The target is an RNA 2',3'-cyclic phosphodiesterase from Oceanospirillaceae. The site lies on its strands and the helices beside them, and mixes nonpolar patches with polar and charged side chains. The starting design is a 72-residue minibinder that meets this surface with two helices.

Target sequence: MSIRSFFAIPLKLGSVRRLADHADSLGALGLQADRQGLLRWSDSDSFHLTLCFLGDISLEQVAALEQRAREALQGQGSFQVQLQGSDYLQVNPELTVLAVLAQADEQLLALQQCMAQVVEQVGLFVDEPDFRPHITLARLKGSDSLDPPPSWPQFEMPLLADSVVLFQSLPGEHGSIYTPLFEVPLTAPLHHDTSVELSEQL

Starting design: DDDDDDDRWKRRLRRRLQRLIMILVKSINELRRENRHHPSEALEEAIAALKLLKYALIIIWNEIMYDDDDDR

Here is the predicted structure of the unmutated complex.
Amino acid sequence: MSIRSFFAIPLKLGSVRRLADHADSLGALGLQADRQGLLRWSDSDSFHLTLCFLGDISLEQVAALEQRAREALQGQGSFQVQLQGSDYLQVNPELTVLAVLAQADEQLLALQQCMAQVVEQVGLFVDEPDFRPHITLARLKGSDSLDPPPSWPQFEMPLLADSVVLFQSLPGEHGSIYTPLFEVPLTAPLHHDTSVELSEQL
Amino acid sequence: DDDDDDDRWKRRLRRRLQRLIMILVKSINELRRENRHHPSEALEEAIAALKLLKYALIIIWNEIMYDDDDDR
């Protein structure tokens, strides 16, 4: 049994809504690729920031990855990823996406490298020679030159990275379906915050 | 159609299993958090049991896909 999988930062509902609104704004531009039927827009429930693509793995490898990921991320603090701008991004020679771009800051790069090391520890290869963090909004059929608009609508949003999920990817009728296999929470900063304090008062 | 009913049934089952797996992922993390706060053998046993159930559901979900493609 093989499980097509990847590590990613999942999105909170508020972030998903803002990205969906932005995707609607991009769709309203009348992009040449969209008018030609070349764009396949992602369901907003599928938005995520991929750290490592693992390909097809066994359930035994999933269990090993969970153990090693929880060990490697022990004590890792949560942080914000800055999302800024949109563009076409050629992910590999066969795939171009329309995406929101994330700044490859030191904390995000370190997290990605940490996950790549976890993947290698279970005997898998990470096929990502140049990590370019992004959130895919649409996938382009074909590889023809694109005519981007003169300017993209502005988009800026902080994204809270407070967990890492291993997702399974399966083909669905309306695009890929993603199911979490496990989630490793990152450490919340200690503050005078939150529902935990409220629960303790009750 | 009969083909539509078979595809609809599979999509419904996959969605229900996906939802159960998502619930188990979250519940395991909540129990792990509680066990860090108030360690107990009972919580450790519950976490282990839920992990076994989660992996069983993942297996069932994948085999439902392959059973449709494979002749038994």

All structures and outcomes here are computed, with each verdict on binding drawn from a predicted interface and none from a measurement. Each step makes substitutions in the binder and is compared with the best design so far.

## Step 1: W61F

With W61F, predicted affinity rises sharply. Trp61, on the binder's second helix, lies against the target's Gln168, Leu170 and Thr179, whereas Phe61 keeps only Leu170. Fewer contacts can thus accompany a better result, perhaps because the smaller ring fits more easily while still covering the nonpolar leucine. The substitution is carried forward.

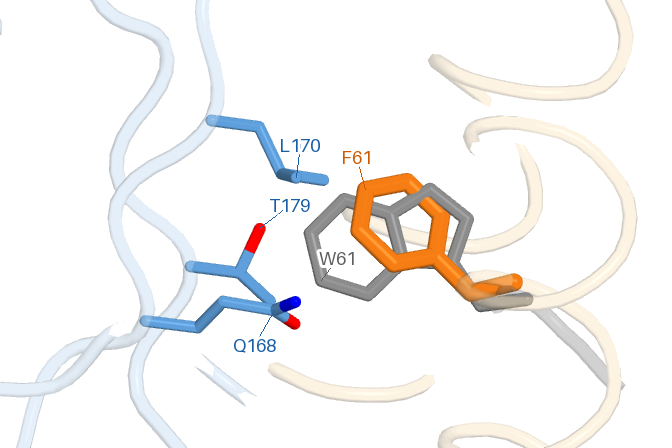
W61F with target Gln168, Leu170 and Thr179, showing the old side chain in gray, the new one in orange and the target's residues in blue. Dashes in these pictures mark polar contacts in a single prediction; only those that persist from model to model count as bonds in the text.

## Step 2: N62K

N62K is predicted to bind far worse. Asn62, on the second helix, rests against target Met1 and hydrogen-bonds to Gln168. Lysine instead reaches the target's Ser2 backbone and Leu170. The binder shifts, and the salt bridge from its Lys54 to target Glu66 is among the losses. A long, charged side chain seems a poor substitute for the compact amide, and Asn62 stays.

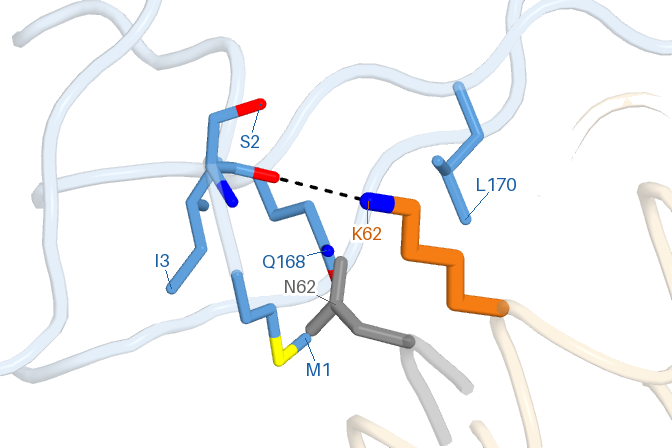
N62K with target Met1, Ser2, Gln168 and Leu170.

## Step 3: V25I

V25I leaves predicted affinity about the same. Val25, on the first helix, touches target Phe182, and the larger isoleucine extends this to Pro180, Leu181 and Glu183. There is room for the added carbon, but the wider contact brings no clear benefit, so the substitution is not kept.

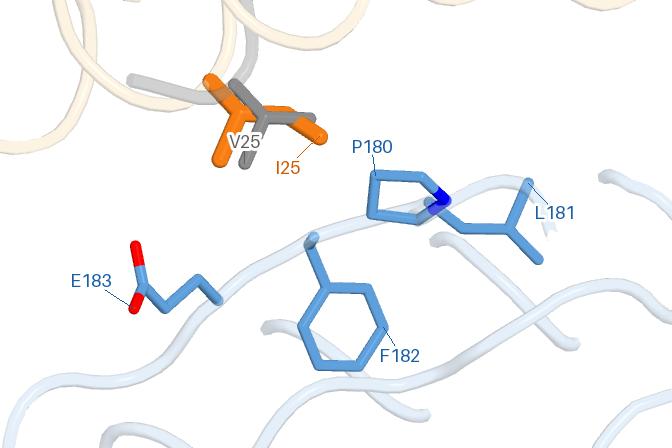
V25I with target Pro180, Leu181, Phe182 and Glu183.

## Step 4: V25T

The predicted effect of V25T is strongly negative, and the model can no longer place the binder reliably. Threonine has nearly the shape of valine but exchanges a methyl for a hydroxyl. Since isoleucine is tolerated, the likely problem is polarity beside the ring of target Phe182. Val25 stays.

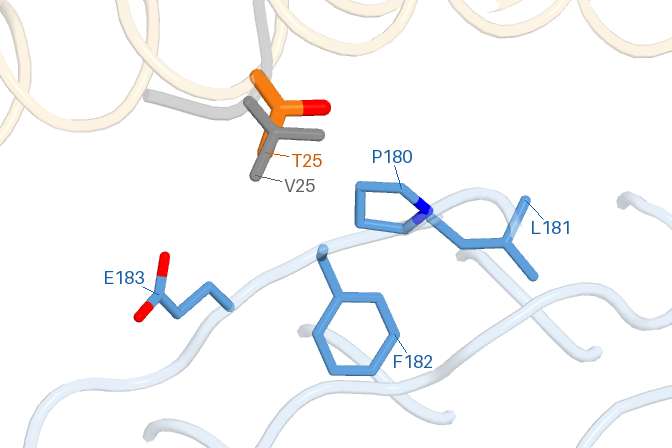
V25T with target Pro180, Leu181, Phe182 and Glu183.

## Step 5: N29R

N29R ranks far lower and is discarded. Asn29, on the first helix, hydrogen-bonds to the target's Arg70 and Glu183 backbone and lies against Pro185. With arginine, no dependable arrangement of the complex emerges. The long side chain probably cannot reproduce these short-range bonds, and it would bring positive charge close to Arg70.

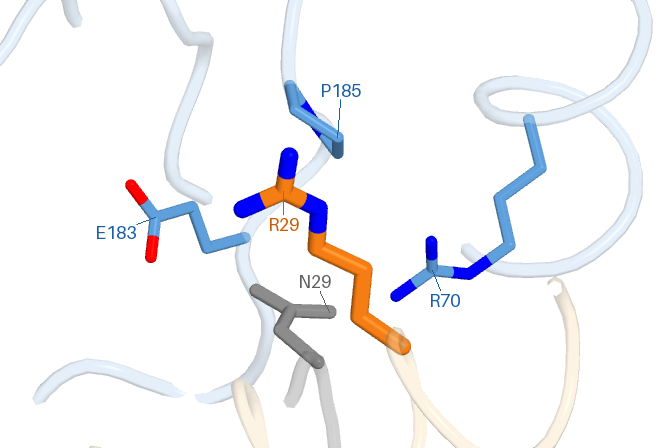
N29R with target Arg70, Glu183 and Pro185.

## Step 6: R32Q

By the model, R32Q is much less likely to bind. Arg32, on the first helix, lies against target Arg70 despite their shared positive charge. Glutamine keeps the contact, removes the like charge and adds a hydrogen bond, all of which looks favorable. The contacts do not explain the loss, and Arg32 is retained.

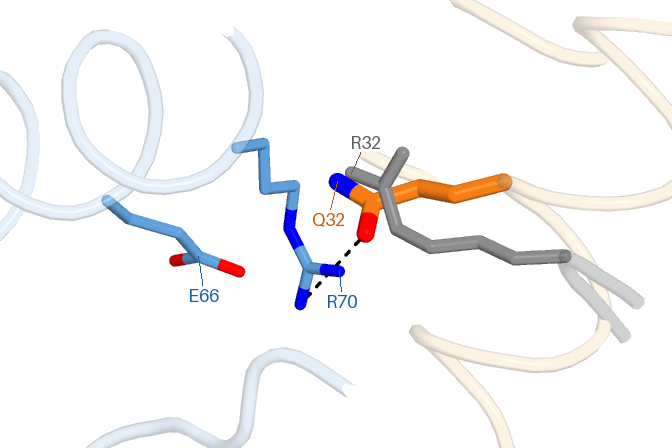
R32Q with target Glu66 and Arg70.

## Step 7: N29D

Predicted affinity falls steeply with N29D, and the binder's position becomes uncertain. Aspartate matches asparagine in size and might be expected to attract target Arg70, but it lacks the amide's hydrogen-bond donor. With both arginine and aspartate faring badly, the position appears to need a small, neutral group that can donate and accept, bridging Arg70 and the Glu183 backbone. Asn29 stays.

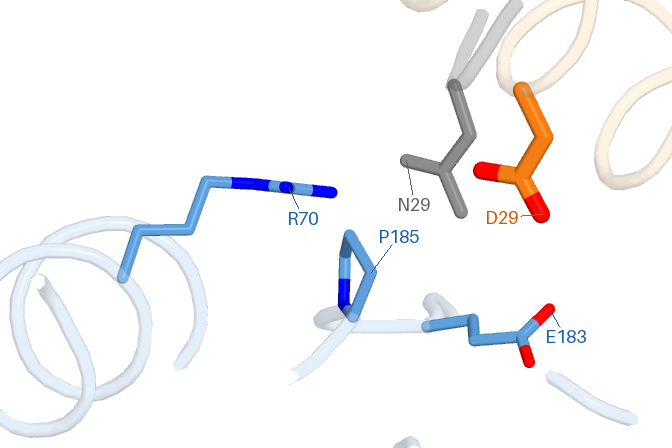
N29D with target Arg70, Glu183 and Pro185.

## Step 8: N62D

N62D also has a large negative predicted effect. Where Asn62 engages target Met1 and Gln168, aspartate yields no trustworthy model of the complex. Both charges now fare poorly here, which suggests that this spot beside the nonpolar methionine suits a neutral side chain. The substitution is dropped.

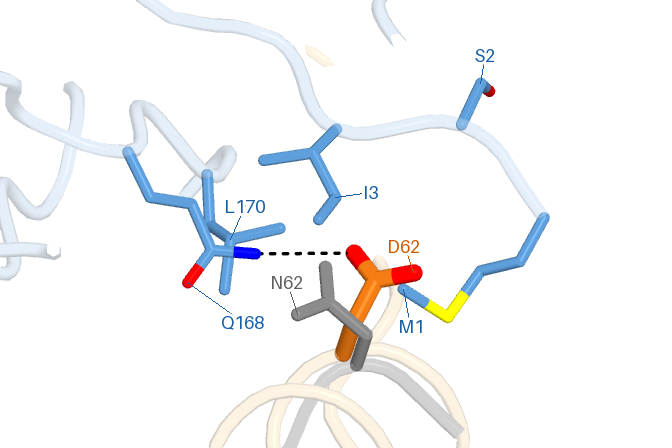
N62D with target Met1, Ser2, Gln168 and Leu170.

## Step 9: I21G, R32E and Y55T

Together, I21G, R32E and Y55T rank lower. On the first helix, Gly21 gives up a side chain that only grazes target Thr179 and Pro180, and Glu32 scarcely reaches Arg70 despite its opposite charge. On the second, Tyr55 covers target Leu59 and Ala63 and hydrogen-bonds to Glu66, while Thr55 just brushes Leu59. The binder also shifts. Lost packing and glycine's weak helix preference may contribute, but their shares cannot be separated, and none of the set is kept.

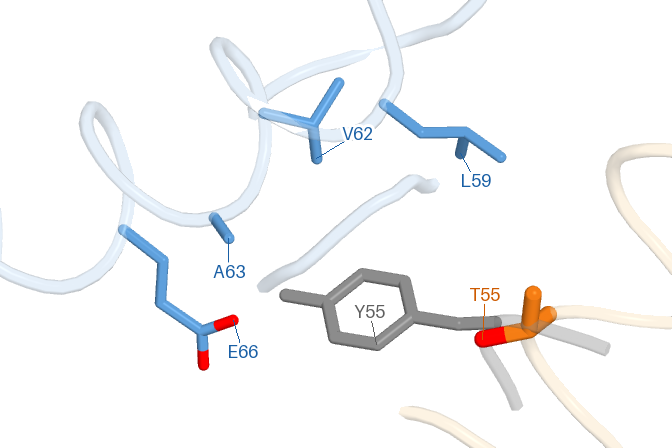
Y55T with target Leu59, Val62, Ala63 and Glu66.

## Step 10: K51F

The design with K51F is predicted to bind much worse. Lys51, on the second helix, makes only glancing contact with target Glu66, as does phenylalanine. Elsewhere, binder Arg32 gains a salt bridge to Glu66, while Asn29 and Tyr55 lose contact with target Pro185 and Ala63, respectively. Removing a positive charge near Glu66 may unsettle its surroundings, though the direct contact explains little. Lys51 stays.

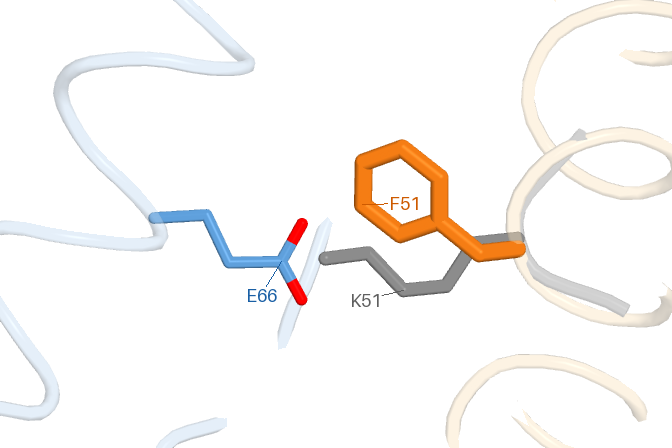
K51F with target Glu66.

## Step 11: K54R

K54R is predicted to bind better. Lys54, on the second helix, forms a salt bridge with target Glu66 and a hydrogen bond to the Leu181 backbone. Arginine retains the salt bridge and brings its charge near target Arg70. Its broad guanidinium group may pair with the glutamate well enough to offset that proximity. This becomes the best design so far.

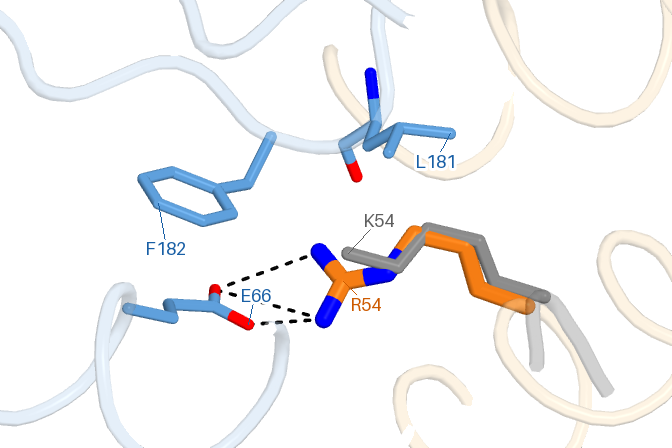
K54R with target Glu66, Leu181 and Phe182.

## Step 12: R14L, I21M and D71R

The combination of R14L, I21M and D71R ranks about level. On the first helix, Leu14 gains a contact with target Ile177 that arginine lacks, and Met21 extends from Thr179 to Pro180 and Leu181. Position 71, in a loop, has no lasting contact before or after. Meanwhile, binder Gln18 loses its hold on target Thr179, which may cancel the added packing. The set is not carried forward.

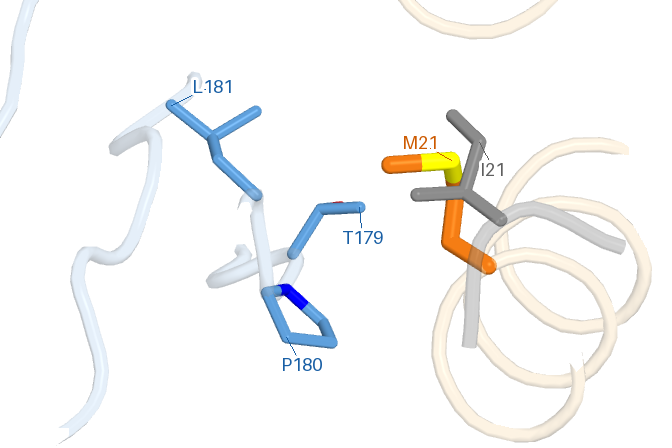
I21M with target Thr179, Pro180 and Leu181.

## Step 13: I21L, R32K and I58F

With I21L, R32K and I58F, predicted affinity drops markedly. Leu21 and Lys32 keep their predecessors' contacts with target Thr179 and Arg70. On the second helix, Ile58 rests on target Leu181, while Phe58 also reaches Met1, Ile3, Leu59 and Gln168. The binder shifts, and its Gln18 loses the hydrogen bond to Thr179. The ring may be too bulky, but it is not tested alone, and position 32 is already known to be sensitive. All three are discarded.

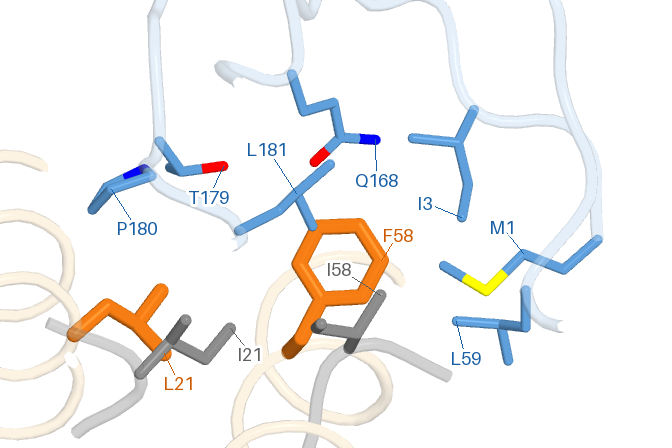
I58F and I21L with target Met1, Ile3, Leu59, Gln168, Thr179 and Leu181.

## Step 14: M65Y

The predicted effect of M65Y is positive. Met65, on the second helix, lies against target Leu170. Tyrosine preserves that contact and adds a hydrogen bond to the Pro171 backbone. A ring tipped with a hydroxyl plausibly suits a place where a nonpolar side chain adjoins an available backbone carbonyl. The substitution is carried forward.

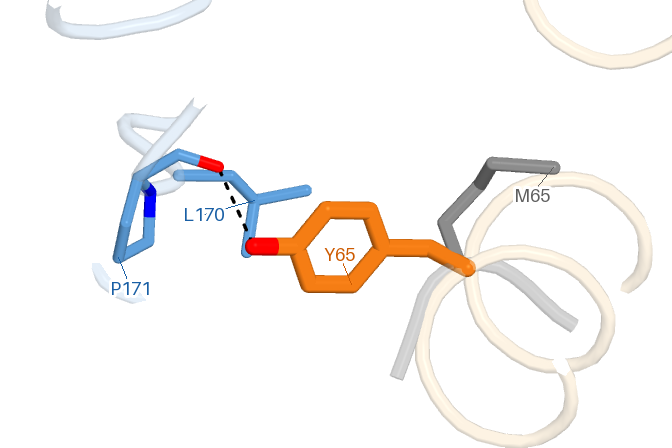
M65Y with target Leu170 and Pro171.

## Step 15: M22R, V25I and Y55L

The design with M22R, V25I and Y55L is more likely to bind, by the model. Arg22, on the first helix, lies against target Pro180 as methionine does, presumably through its aliphatic stem. Ile25 adds Pro180 and Leu181 to valine's contacts with Phe182 and Glu183. Leu55 keeps target Leu59 but gives up tyrosine's contact with Ala63 and hydrogen bond to Glu66. Elsewhere, binder Tyr65 settles against Pro171 and Ile21 leaves Thr179.

V25I alone makes no clear difference in step 3 and the others are not isolated, so the gain belongs to the set. All three enter the best design so far.

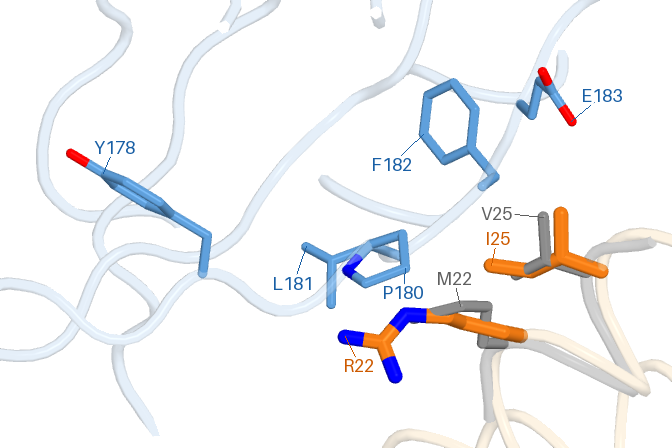
V25I and M22R with target Tyr178, Pro180, Leu181, Phe182 and Glu183.

## Step 16: D7K

D7K leaves the ranking essentially unchanged. Neither aspartate nor lysine at this position on the first helix makes a persistent contact with the target, although binder Tyr66 loses touch with target Leu170. Reversing a charge away from the interface appears to matter little, and Asp7 stays.

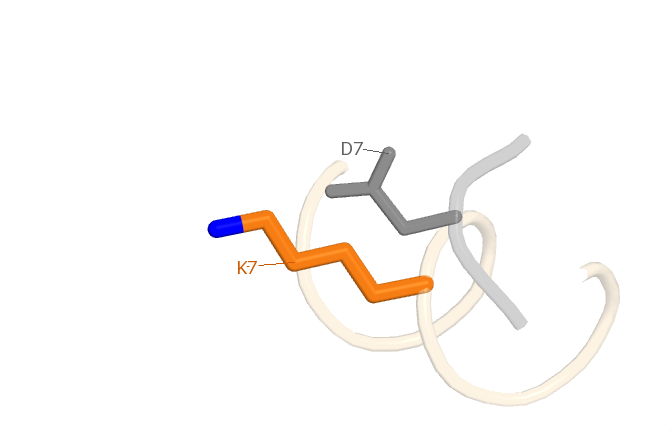
D7K, with no target residue close enough to be drawn.

## Step 17: L13A

The predicted effect of L13A is neutral. Leu13, on the first helix, has no regular partner on the target, and neither does alanine. Both residues favor helices, which may be why the smaller one is tolerated. The substitution is not adopted.

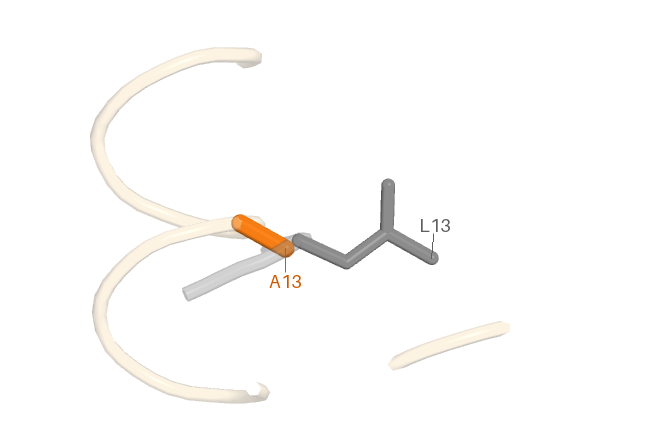
L13A, with no target residue close enough to be drawn.

## Step 18: Q18Y, N29E and L55I

Q18Y, N29E and L55I together are predicted to bind far worse. Gln18, on the first helix, hydrogen-bonds to target Thr179 and the Tyr178 backbone, whereas Tyr18 only rests against Thr179 and Pro180. Glu29 forms a salt bridge with target Arg70, but loses asparagine's bond to the Glu183 backbone and sits near the negative Glu66. Ile55 reaches target Leu59 only marginally. Each change gives something up, so none can be singled out, although the result agrees with the earlier substitutions at position 29. The set is discarded.

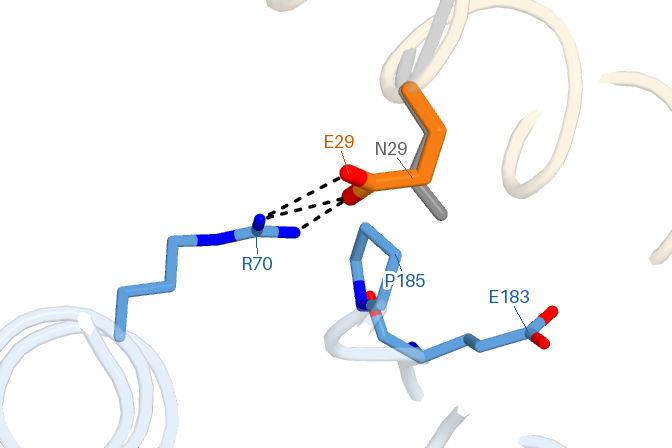
N29E with target Arg70, Glu183 and Pro185.

## The resulting design

The best design overall comes from step 15 and carries M22R, V25I, K54R, Y55L, W61F and M65Y. It ranks far higher than the starting design, and its interface is predicted with confidence.

Final design: DDDDDDDRWKRRLRRRLQRLIRILIKSINELRRENRHHPSEALEEAIAALKLLRLALIIIFNEIYYDDDDDR

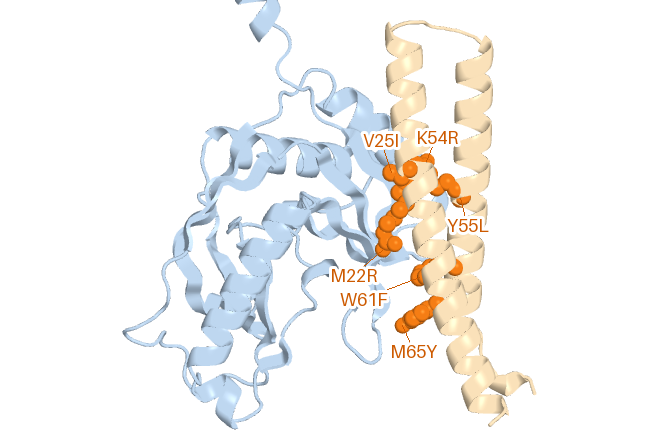
The whole final complex, with the target in pale blue, the binder in pale orange and the side chains that differ from the start as orange spheres.

## What the predictions favor

On the binder's first helix, the predictions favor a nonpolar valine or isoleucine at position 25 against target Phe182, and asparagine at 29 between target Arg70 and the Glu183 backbone. Arginine is preferred at 32, despite the like charge of Arg70. Gln18 supplies hydrogen bonds to target Tyr178 and Thr179, and Arg22 covers Pro180, though neither position is tested alone.

On the second helix, they favor arginine at 54 opposite target Glu66, with Lys51 retained nearby. Binder Leu55, Ile58 and Ile59 provide aliphatic cover for target Leu59, Leu181 and Met1. Around target Leu170 and Gln168, the preferred residues are phenylalanine at 61, neutral asparagine at 62, and tyrosine at 65, which also reaches the Pro171 backbone.

The predictions disfavor a polar side chain at 25, either charge at 29 or 62, glutamine at 32 and phenylalanine at 51. Phenylalanine at 58 is suspect on weaker evidence, while the substitutions at 7 and 13, away from the target, make little difference. Extra contacts or an opposite charge do not guarantee better predicted binding, and the designs that rank higher make modest changes that keep the key nonpolar contacts and both asparagines.